The target is a DUF866-domain-containing protein from Trebouxiophyceae, possibly a single domain of it.

Target sequence: MIVLFIKARLENVAKLSLPEGHTYNLTVKDSTGDDVREGVTVTSSHEEELPGSRGSANFALKWVRDSKHMAYLNVKEITKALKCKGKEKISGSYTADDDGKYVGMVGFECRGLDVTGWQPEDGFIVESTSGARFEDVDLSEKEWMDYDEKLGESVGIYDLEYKLEAVKL

Starting nanobody (VHH), numbered sequentially along the chain: DVQLVESGGGVVQPGGSLRLSCVASGYSGVFLVMGWYRQAPGKEREKVAHILFNGKARYADSAKGRFTISRDESKNTVYLQMNSLRPEDTAAYYCRARKIGKSKGYWGQGTLVTVSS

Modelled complex:
Amino acid sequence: MIVLFIKARLENVAKLSLPEGHTYNLTVKDSTGDDVREGVTVTSSHEEELPGSRGSANFALKWVRDSKHMAYLNVKEITKALKCKGKEKISGSYTADDDGKYVGMVGFECRGLDVTGWQPEDGFIVESTSGARFEDVDLSEKEWMDYDEKLGESVGIYDLEYKLEAVKL
Amino acid sequence: DVQLVESGGGVVQPGGSLRLSCVASGYSGVFLVMGWYRQAPGKEREKVAHILFNGKARYADSAKGRFTISRDESKNTVYLQMNSLRPEDTAAYYCRARKIGKSKGYWGQGTLVTVSS
């Protein structure tokens, strides 16, 4: 399973999370070749049937037009923290205690492709330290801020970074 | 339509100072936040500073202690006072503004700052 880890600096943020069915903008690469496809949109709320299989996937493609086999990807949303010995926290949400550290946010189960890139977009959820909730938060510029009336101060996410790493569970 | 126009860029020696200005037009309300970003050749755009409608400011670590962001009384003009300039501050500087209740911001076309001996 490939896990998307993020790291950010927080200002007055209690929790940054991804809603169920969040749409990911991914770069995928052929596991056995050099082909790359950018701008692949994937969501756990979309399913495709796999030809010649009883299974389905959130995203599928043929790297070769006449191939009998689909490459495919399934989103694995993380609702409870995963225990991985000697690994960074994989909890599915980014909290105030995580400030400046990498946290695993979502997993991708892949066959015939690898996830090699991610472009953050909108649709994030932020809860401030005062309990104010901000939806459809846009991190496409790797930062976001708003005003929290209860605090009289900004609430913000800055210096967003990511990495994609294989994790054996 | 909202337009942001930057000015005040130029060429300056290391240790010198510049004051950037950004004037917003085409909007009668108050922006939630106005700020300054910069992009050096071959690098990604990065935040320098922002200031909220209530005057609260936040700075990138690279700007703290050297740069000061401020707004005029109308809240449609933002300034960046840059002191103790270094060659690493050479970049195109962009103004950004965001309305209350909107997730997308507006960008200016940029003003060049060159710090060289």

All structures and binding effects here are computational predictions, not measurements.

The first design replaces a CDR2 residue of the binder, K56→H. With the starting nanobody as the parent sequence, this keeps predicted affinity at about baseline. K56 forms a salt bridge with the target's E153, whereas histidine, shorter and mostly uncharged, finds no steady partner. The binder's R58 also stops packing against the target's E11. Neither contact seems to contribute much in this pose, and the parent sequence is retained.

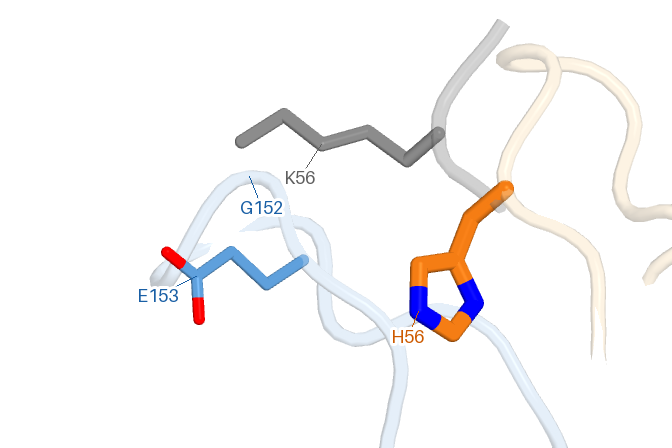
K56→H is shown near the target's G152 and E153, with the old side chain in gray, the new one in orange and target residues in blue. In every panel, a dashed line is a polar contact in that particular model; the text counts only contacts that most of the models share.

In the presence of L32→H in CDR1 and F53→L and R58→T in CDR2, predicted binding is diminished. In the parent sequence, L32 grazes the target's D146 and Y147, F53 packs against its Y147, and R58 lies against its E11 and Y158, pairing with the charge of E11. The variant cannot be placed reliably on the target. Losing an aromatic ring or a salt bridge could explain this, but the replacements cannot be judged separately, and none is kept.

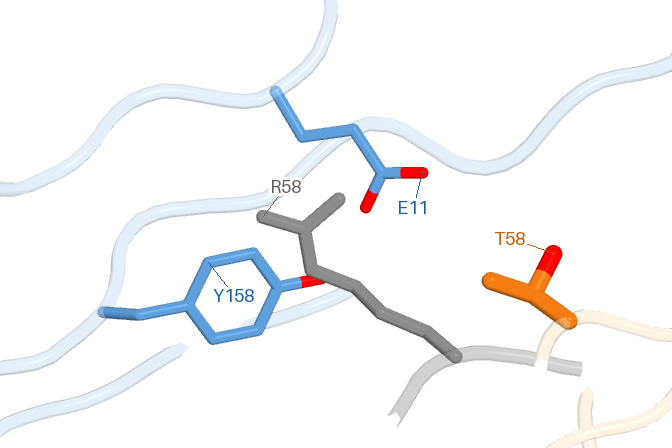
R58→T is shown with the target's E11 and Y158.

For L32→D, L52→Y and N54→D together, the takeaway is that predicted binding deteriorates. The binder's L52, in CDR2, rests on the target's Y147, E153 and S154, while its N54 hydrogen-bonds to the backbone of the target's G152. The new binding geometry is uncertain. An aspartate at 32 might be repelled by the target's nearby D146, or tyrosine might be too bulky at 52, but no single cause can be assigned. The parent sequence stands.

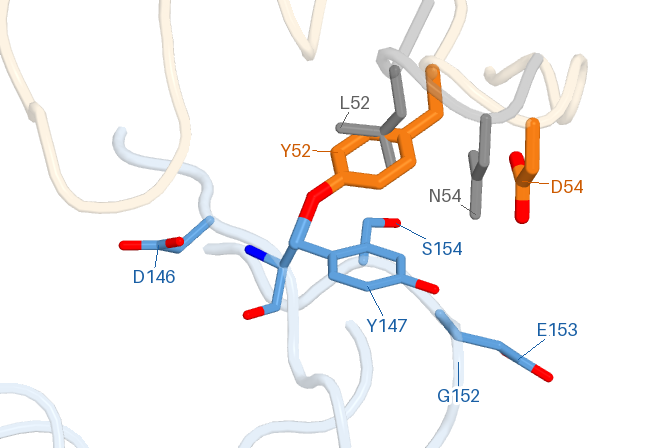
L52→Y and N54→D are shown with the target's D146, Y147, G152, E153 and S154.

Relative to the parent sequence, R96→G in CDR3 lowers predicted affinity. R96 forms salt bridges with E141 and E143 in an acidic loop of the target. Glycine has no side chain to reach them, and no dependable pose emerges. This replacement is made alone, so the arginine appears to matter, probably through its charge, although glycine may also loosen the base of CDR3. R96 stays.

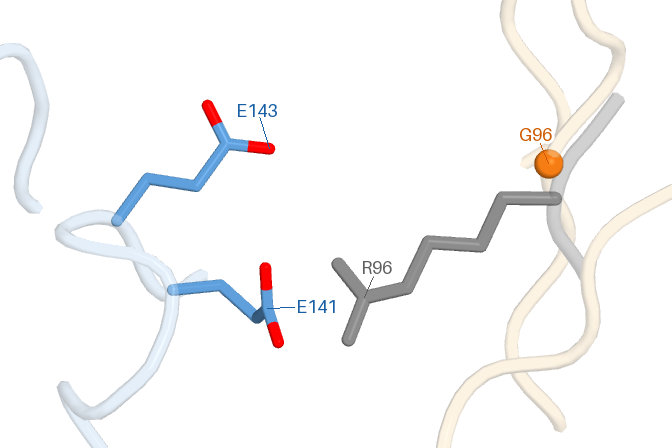
R96→G is shown with the target's E141 and E143.

With R98→W in CDR3, modelled binding appears essentially unaffected. Arginine hydrogen-bonds to the backbone of the target's M145, and tryptophan packs against that methionine instead. The nonpolar contact may compensate for the lost polar one, which suggests that a charge is not essential here in this pose. The replacement is not carried forward.

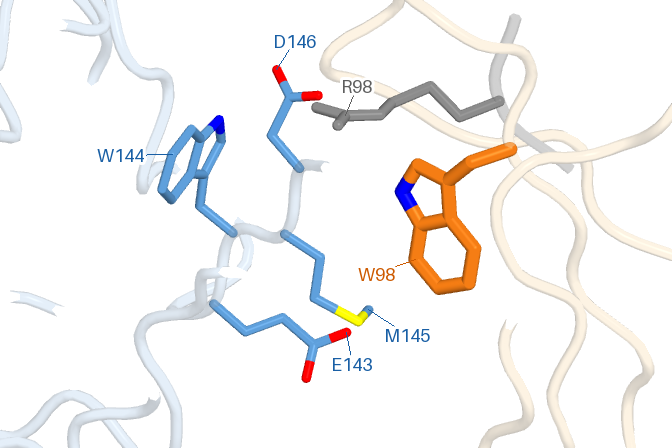
R98→W is shown with the target's E143, W144, M145 and D146.

The next design combines F53→E and R58→L with K104→S in CDR3, and predicted binding deteriorates. It removes the ring that packs on the target's Y147, the arginine that pairs with its E11 and the lysine that pairs with its D138. The model gives no trustworthy placement for the variant. Dropping positive charges while adding a negative one plausibly suits this acidic surface poorly, though the individual effects are unknown. The parent sequence is unchanged.

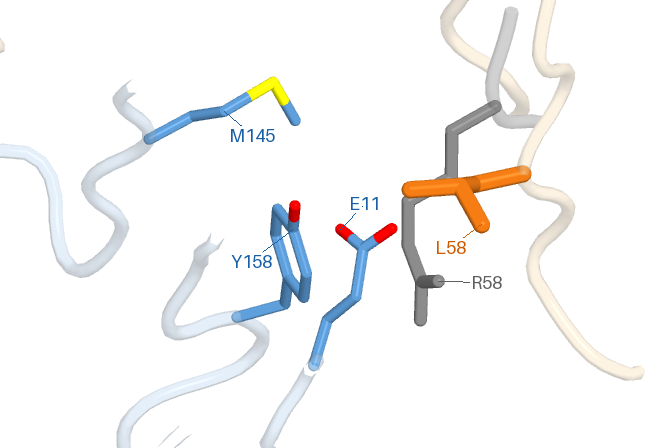
R58→L is shown with the target's E11, M145 and Y158.

Against the same baseline, G101→R in CDR3 greatly raises predicted affinity. Glycine has no lasting contact with the target. Arginine forms a salt bridge with the target's E149, packs against its Y147 and E149, and hydrogen-bonds to the Y147 backbone. Next door, the backbone of the binder's K102 gains a hydrogen bond to the target's D146. Arginine likely suits this spot because its long stem can lie along the aromatic ring while its charged tip reaches the acid. This design becomes the parent sequence.

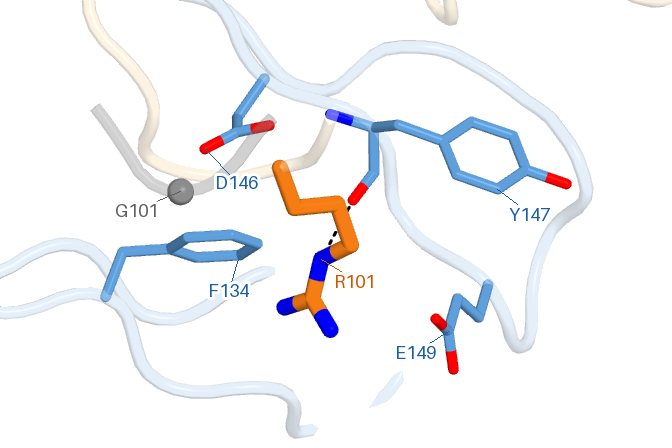
G101→R is shown with the target's F134, D146, Y147 and E149.

When F53→L is made alone in the new parent sequence, predicted binding is sharply diminished. Phenylalanine packs against the target's Y147, and with leucine the model no longer settles on a pose. Leucine is also hydrophobic, so the size and flat shape of the ring probably matter. The same replacement may have contributed to the earlier loss alongside L32→H and R58→T. F53 is retained.

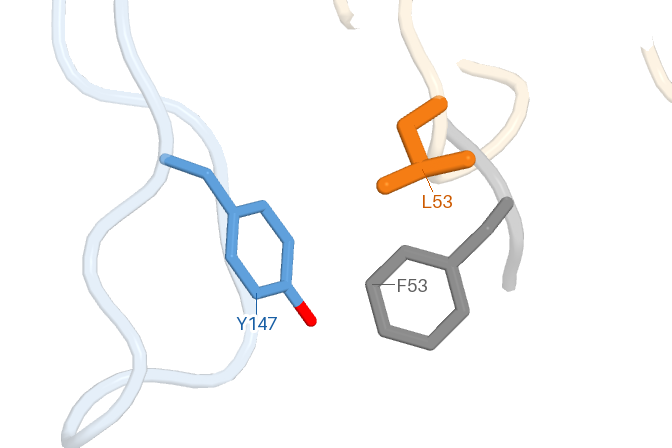
F53→L is shown with the target's Y147.

For V33→D in CDR1, combined with L52→I and R98→V, the takeaway is a severe deterioration in predicted binding. In the parent sequence, V33 packs on the target's M145 and L52 on its Y147, E153 and S154. R98 bonds to the target's M145 backbone and now also forms a salt bridge with its D146. The variant's position on the target is unresolved. A charge beside methionine could be costly, as could the more constrained, branched side chains at 52 and 98. All three replacements are dropped.

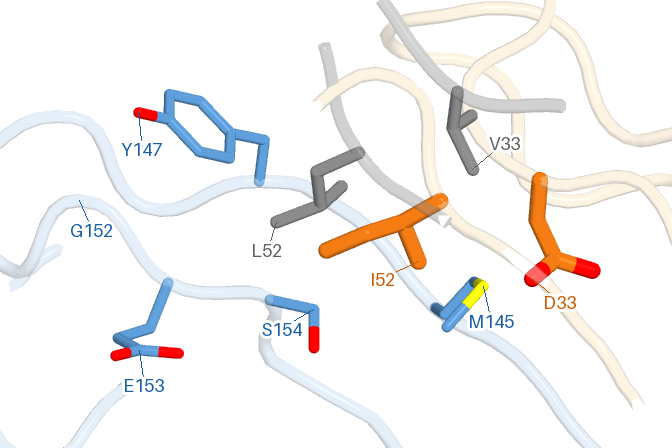
L52→I and V33→D are shown with the target's M145, Y147, G152, E153 and S154.

With the parent sequence as the baseline, S28→T in CDR1, N54→D in CDR2 and G105→Y in CDR3 together raise predicted affinity. Position 28 has no steady target contact before or after, and Y105 only brushes the target's M145 where glycine had no partner. D54 exchanges the asparagine's bond to the target's G152 backbone for hydrogen bonds to the side chain and backbone of its S154, a natural partner for a carboxylate.

The pose also shifts. The binder's L32 now packs on the target's M145 and D146, V33 leaves M145, and H50 moves from M145 to the target's Y158. The framework residue Y37 loses its hydrogen bond to the target's E143. The gain cannot be credited to one replacement, particularly as N54→D also appeared in a design predicted to bind less well. All three enter the parent sequence.

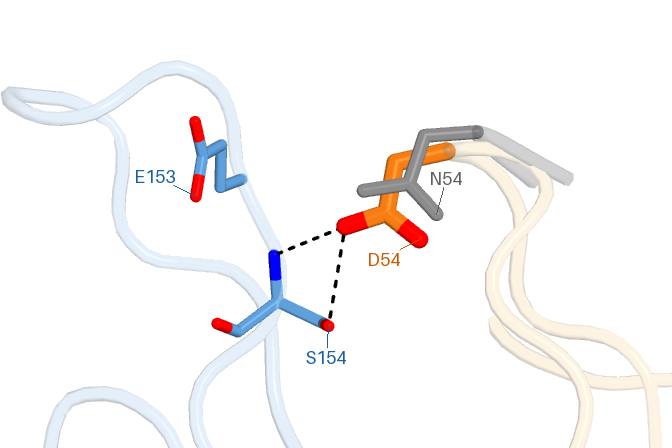
N54→D is shown with the target's E153 and S154, with the earlier binder superimposed on the new pose.

In the presence of F53→Y, modelled binding appears diminished. In the shifted pose, the binder's F53 packs against the target's Y147, G152, E153 and S154. Tyrosine keeps Y147 and S154 but loses G152 and E153, and its hydroxyl gains no hydrogen bond. Taken with the leucine result, this suggests a close-fitting site that prefers an unsubstituted ring. The parent sequence keeps F53.

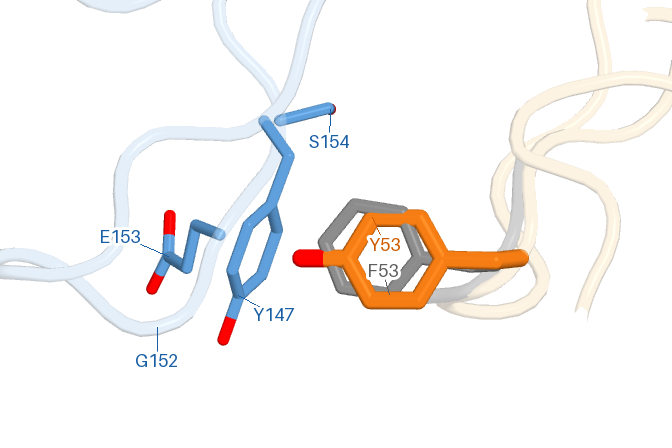
F53→Y is shown with the target's Y147, G152, E153 and S154.

For R98→K, the takeaway is that predicted binding deteriorates steeply. Lysine preserves the hydrogen bond to the target's M145 backbone and adds a salt bridge to its D146, which R98 lacks in the shifted pose, so the local contacts do not explain the loss. Elsewhere, the binder's V33 and H50 return to M145 and its Y37 to the target's E143, while L52 leaves M145 and F53 leaves the target's E153 and S154. A partial return to the earlier arrangement may be the cost. Since tryptophan was tolerated in that earlier arrangement, the needs of position 98 may depend on the pose. R98 stays.

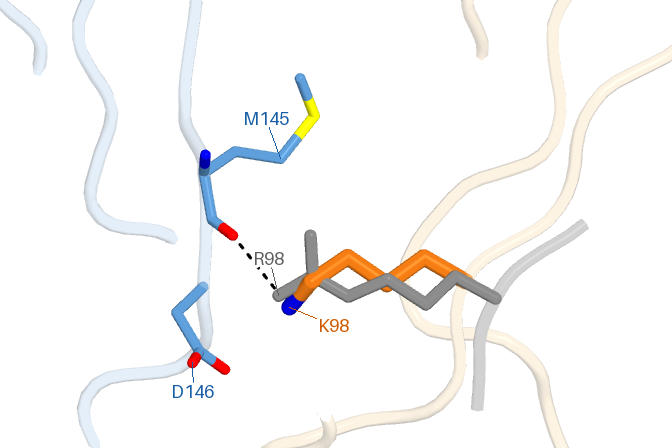
R98→K is shown with the target's M145 and D146.

Compared with the parent sequence, L32→F, L52→V and R96→Y greatly lower predicted affinity. F32 packs on the target's M145, D146 and Y147 just as leucine does, but the shorter V52 loses contact with M145. Y96 gives up the salt bridge to the target's E141 for a hydrogen bond to its E143, and the binder's framework R45 takes over E141. The binder's V33 and H50 again meet M145, while its F53 loses the target's E153 and S154, and its D54 loses the S154 backbone. As with R98→K, a weaker predicted interface accompanies a looser CDR2, though here the responsible replacement is unclear. None is adopted.

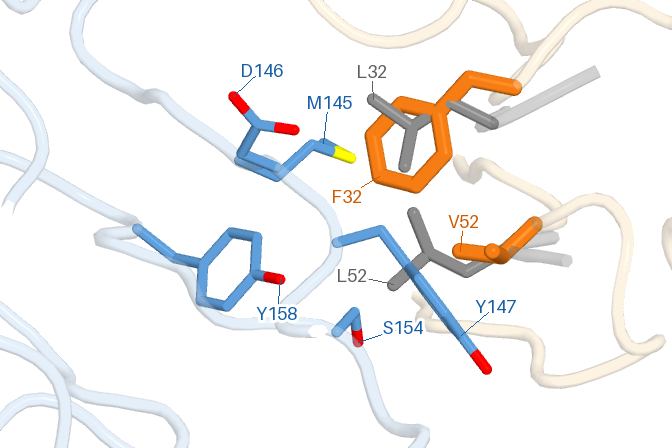
L32→F and L52→V are shown with the target's M145, D146, Y147, S154 and Y158.

With F53→N, R96→L and R98→N, modelled binding appears much diminished. These replacements remove the ring beside the target's Y147, the charge paired with its E141 and the long side chain that reaches its M145 backbone. No convincing complex is predicted. Each position has already shown sensitivity to a single replacement, so any or all could contribute. The parent sequence stands.

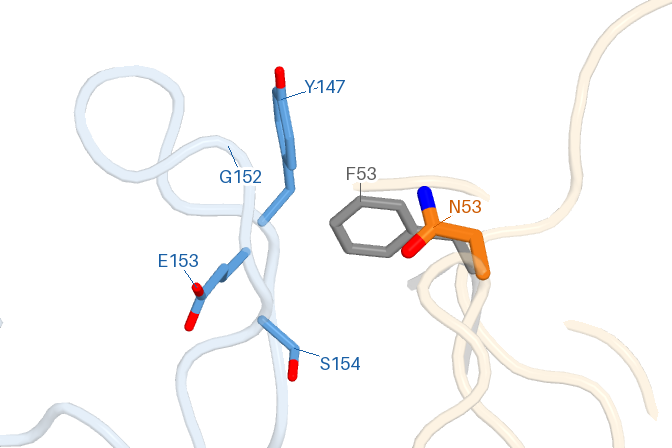
F53→N is shown with the target's Y147, G152, E153 and S154, with the variant superimposed on the parent's pose.

For L32→H, L52→G and R58→N, the takeaway is a large drop in predicted binding. Both binder leucines pack on the target's M145, and R58 now lies against its Y158 and forms a salt bridge with its D159. The model cannot say with confidence where the variant sits. Losing nonpolar cover over the methionine and losing the charge pair are both plausible causes, and the replacements are set aside.

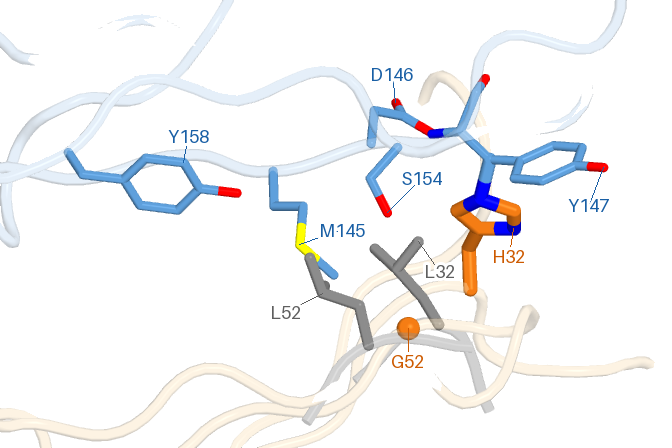
L32→H and L52→G are shown with the target's M145, D146, Y147, S154 and Y158.

The best design overall carries S28→T, N54→D, G101→R and G105→Y. It is predicted to bind far better than the starting nanobody, and its interface is modelled with confidence.

Final sequence: DVQLVESGGGVVQPGGSLRLSCVASGYTGVFLVMGWYRQAPGKEREKVAHILFDGKARYADSAKGRFTISRDESKNTVYLQMNSLRPEDTAAYYCRARKIRKSKYYWGQGTLVTVSS

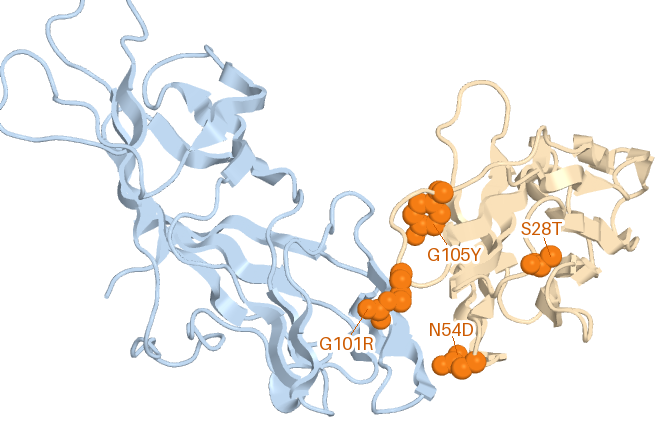
The final complex is shown with the target in pale blue, the binder in pale orange and the side chains that differ from the start as orange spheres.

The predictions favor a binder that covers the target's M145 and Y147 with nonpolar side chains and meets the surrounding acids with positive ones. Single replacements give the firmest support to phenylalanine at binder position 53, against the target's Y147 and G152 to S154, and to arginines at 101 and 96, which pair with its E149 and E141. In the final pose, arginine is also favored over lysine at 98, beside the target's M145 backbone.

Other features of that pose are less well isolated. The binder's L32 and L52 cover the target's M145, its I100 packs on Y147, and its H50 and R58 pack on Y158. The binder's D54 hydrogen-bonds to the target's S154, showing that an acid can fit where it has a suitable partner. Further salt bridges join the binder's K47 to E143, its K56 to E11 and E153, and its R58 to D159, although K56 seems dispensable in the starting pose.

The predictions argue against removing the charge at binder position 96, against combinations that shrink the side chains over the target's M145 or make them polar, and against changes that pull CDR2 away from the target's E153 and S154. Even the conservative-looking F53→L, F53→Y and R98→K lower predicted affinity, so a replacement is best judged by its effect on the whole interface.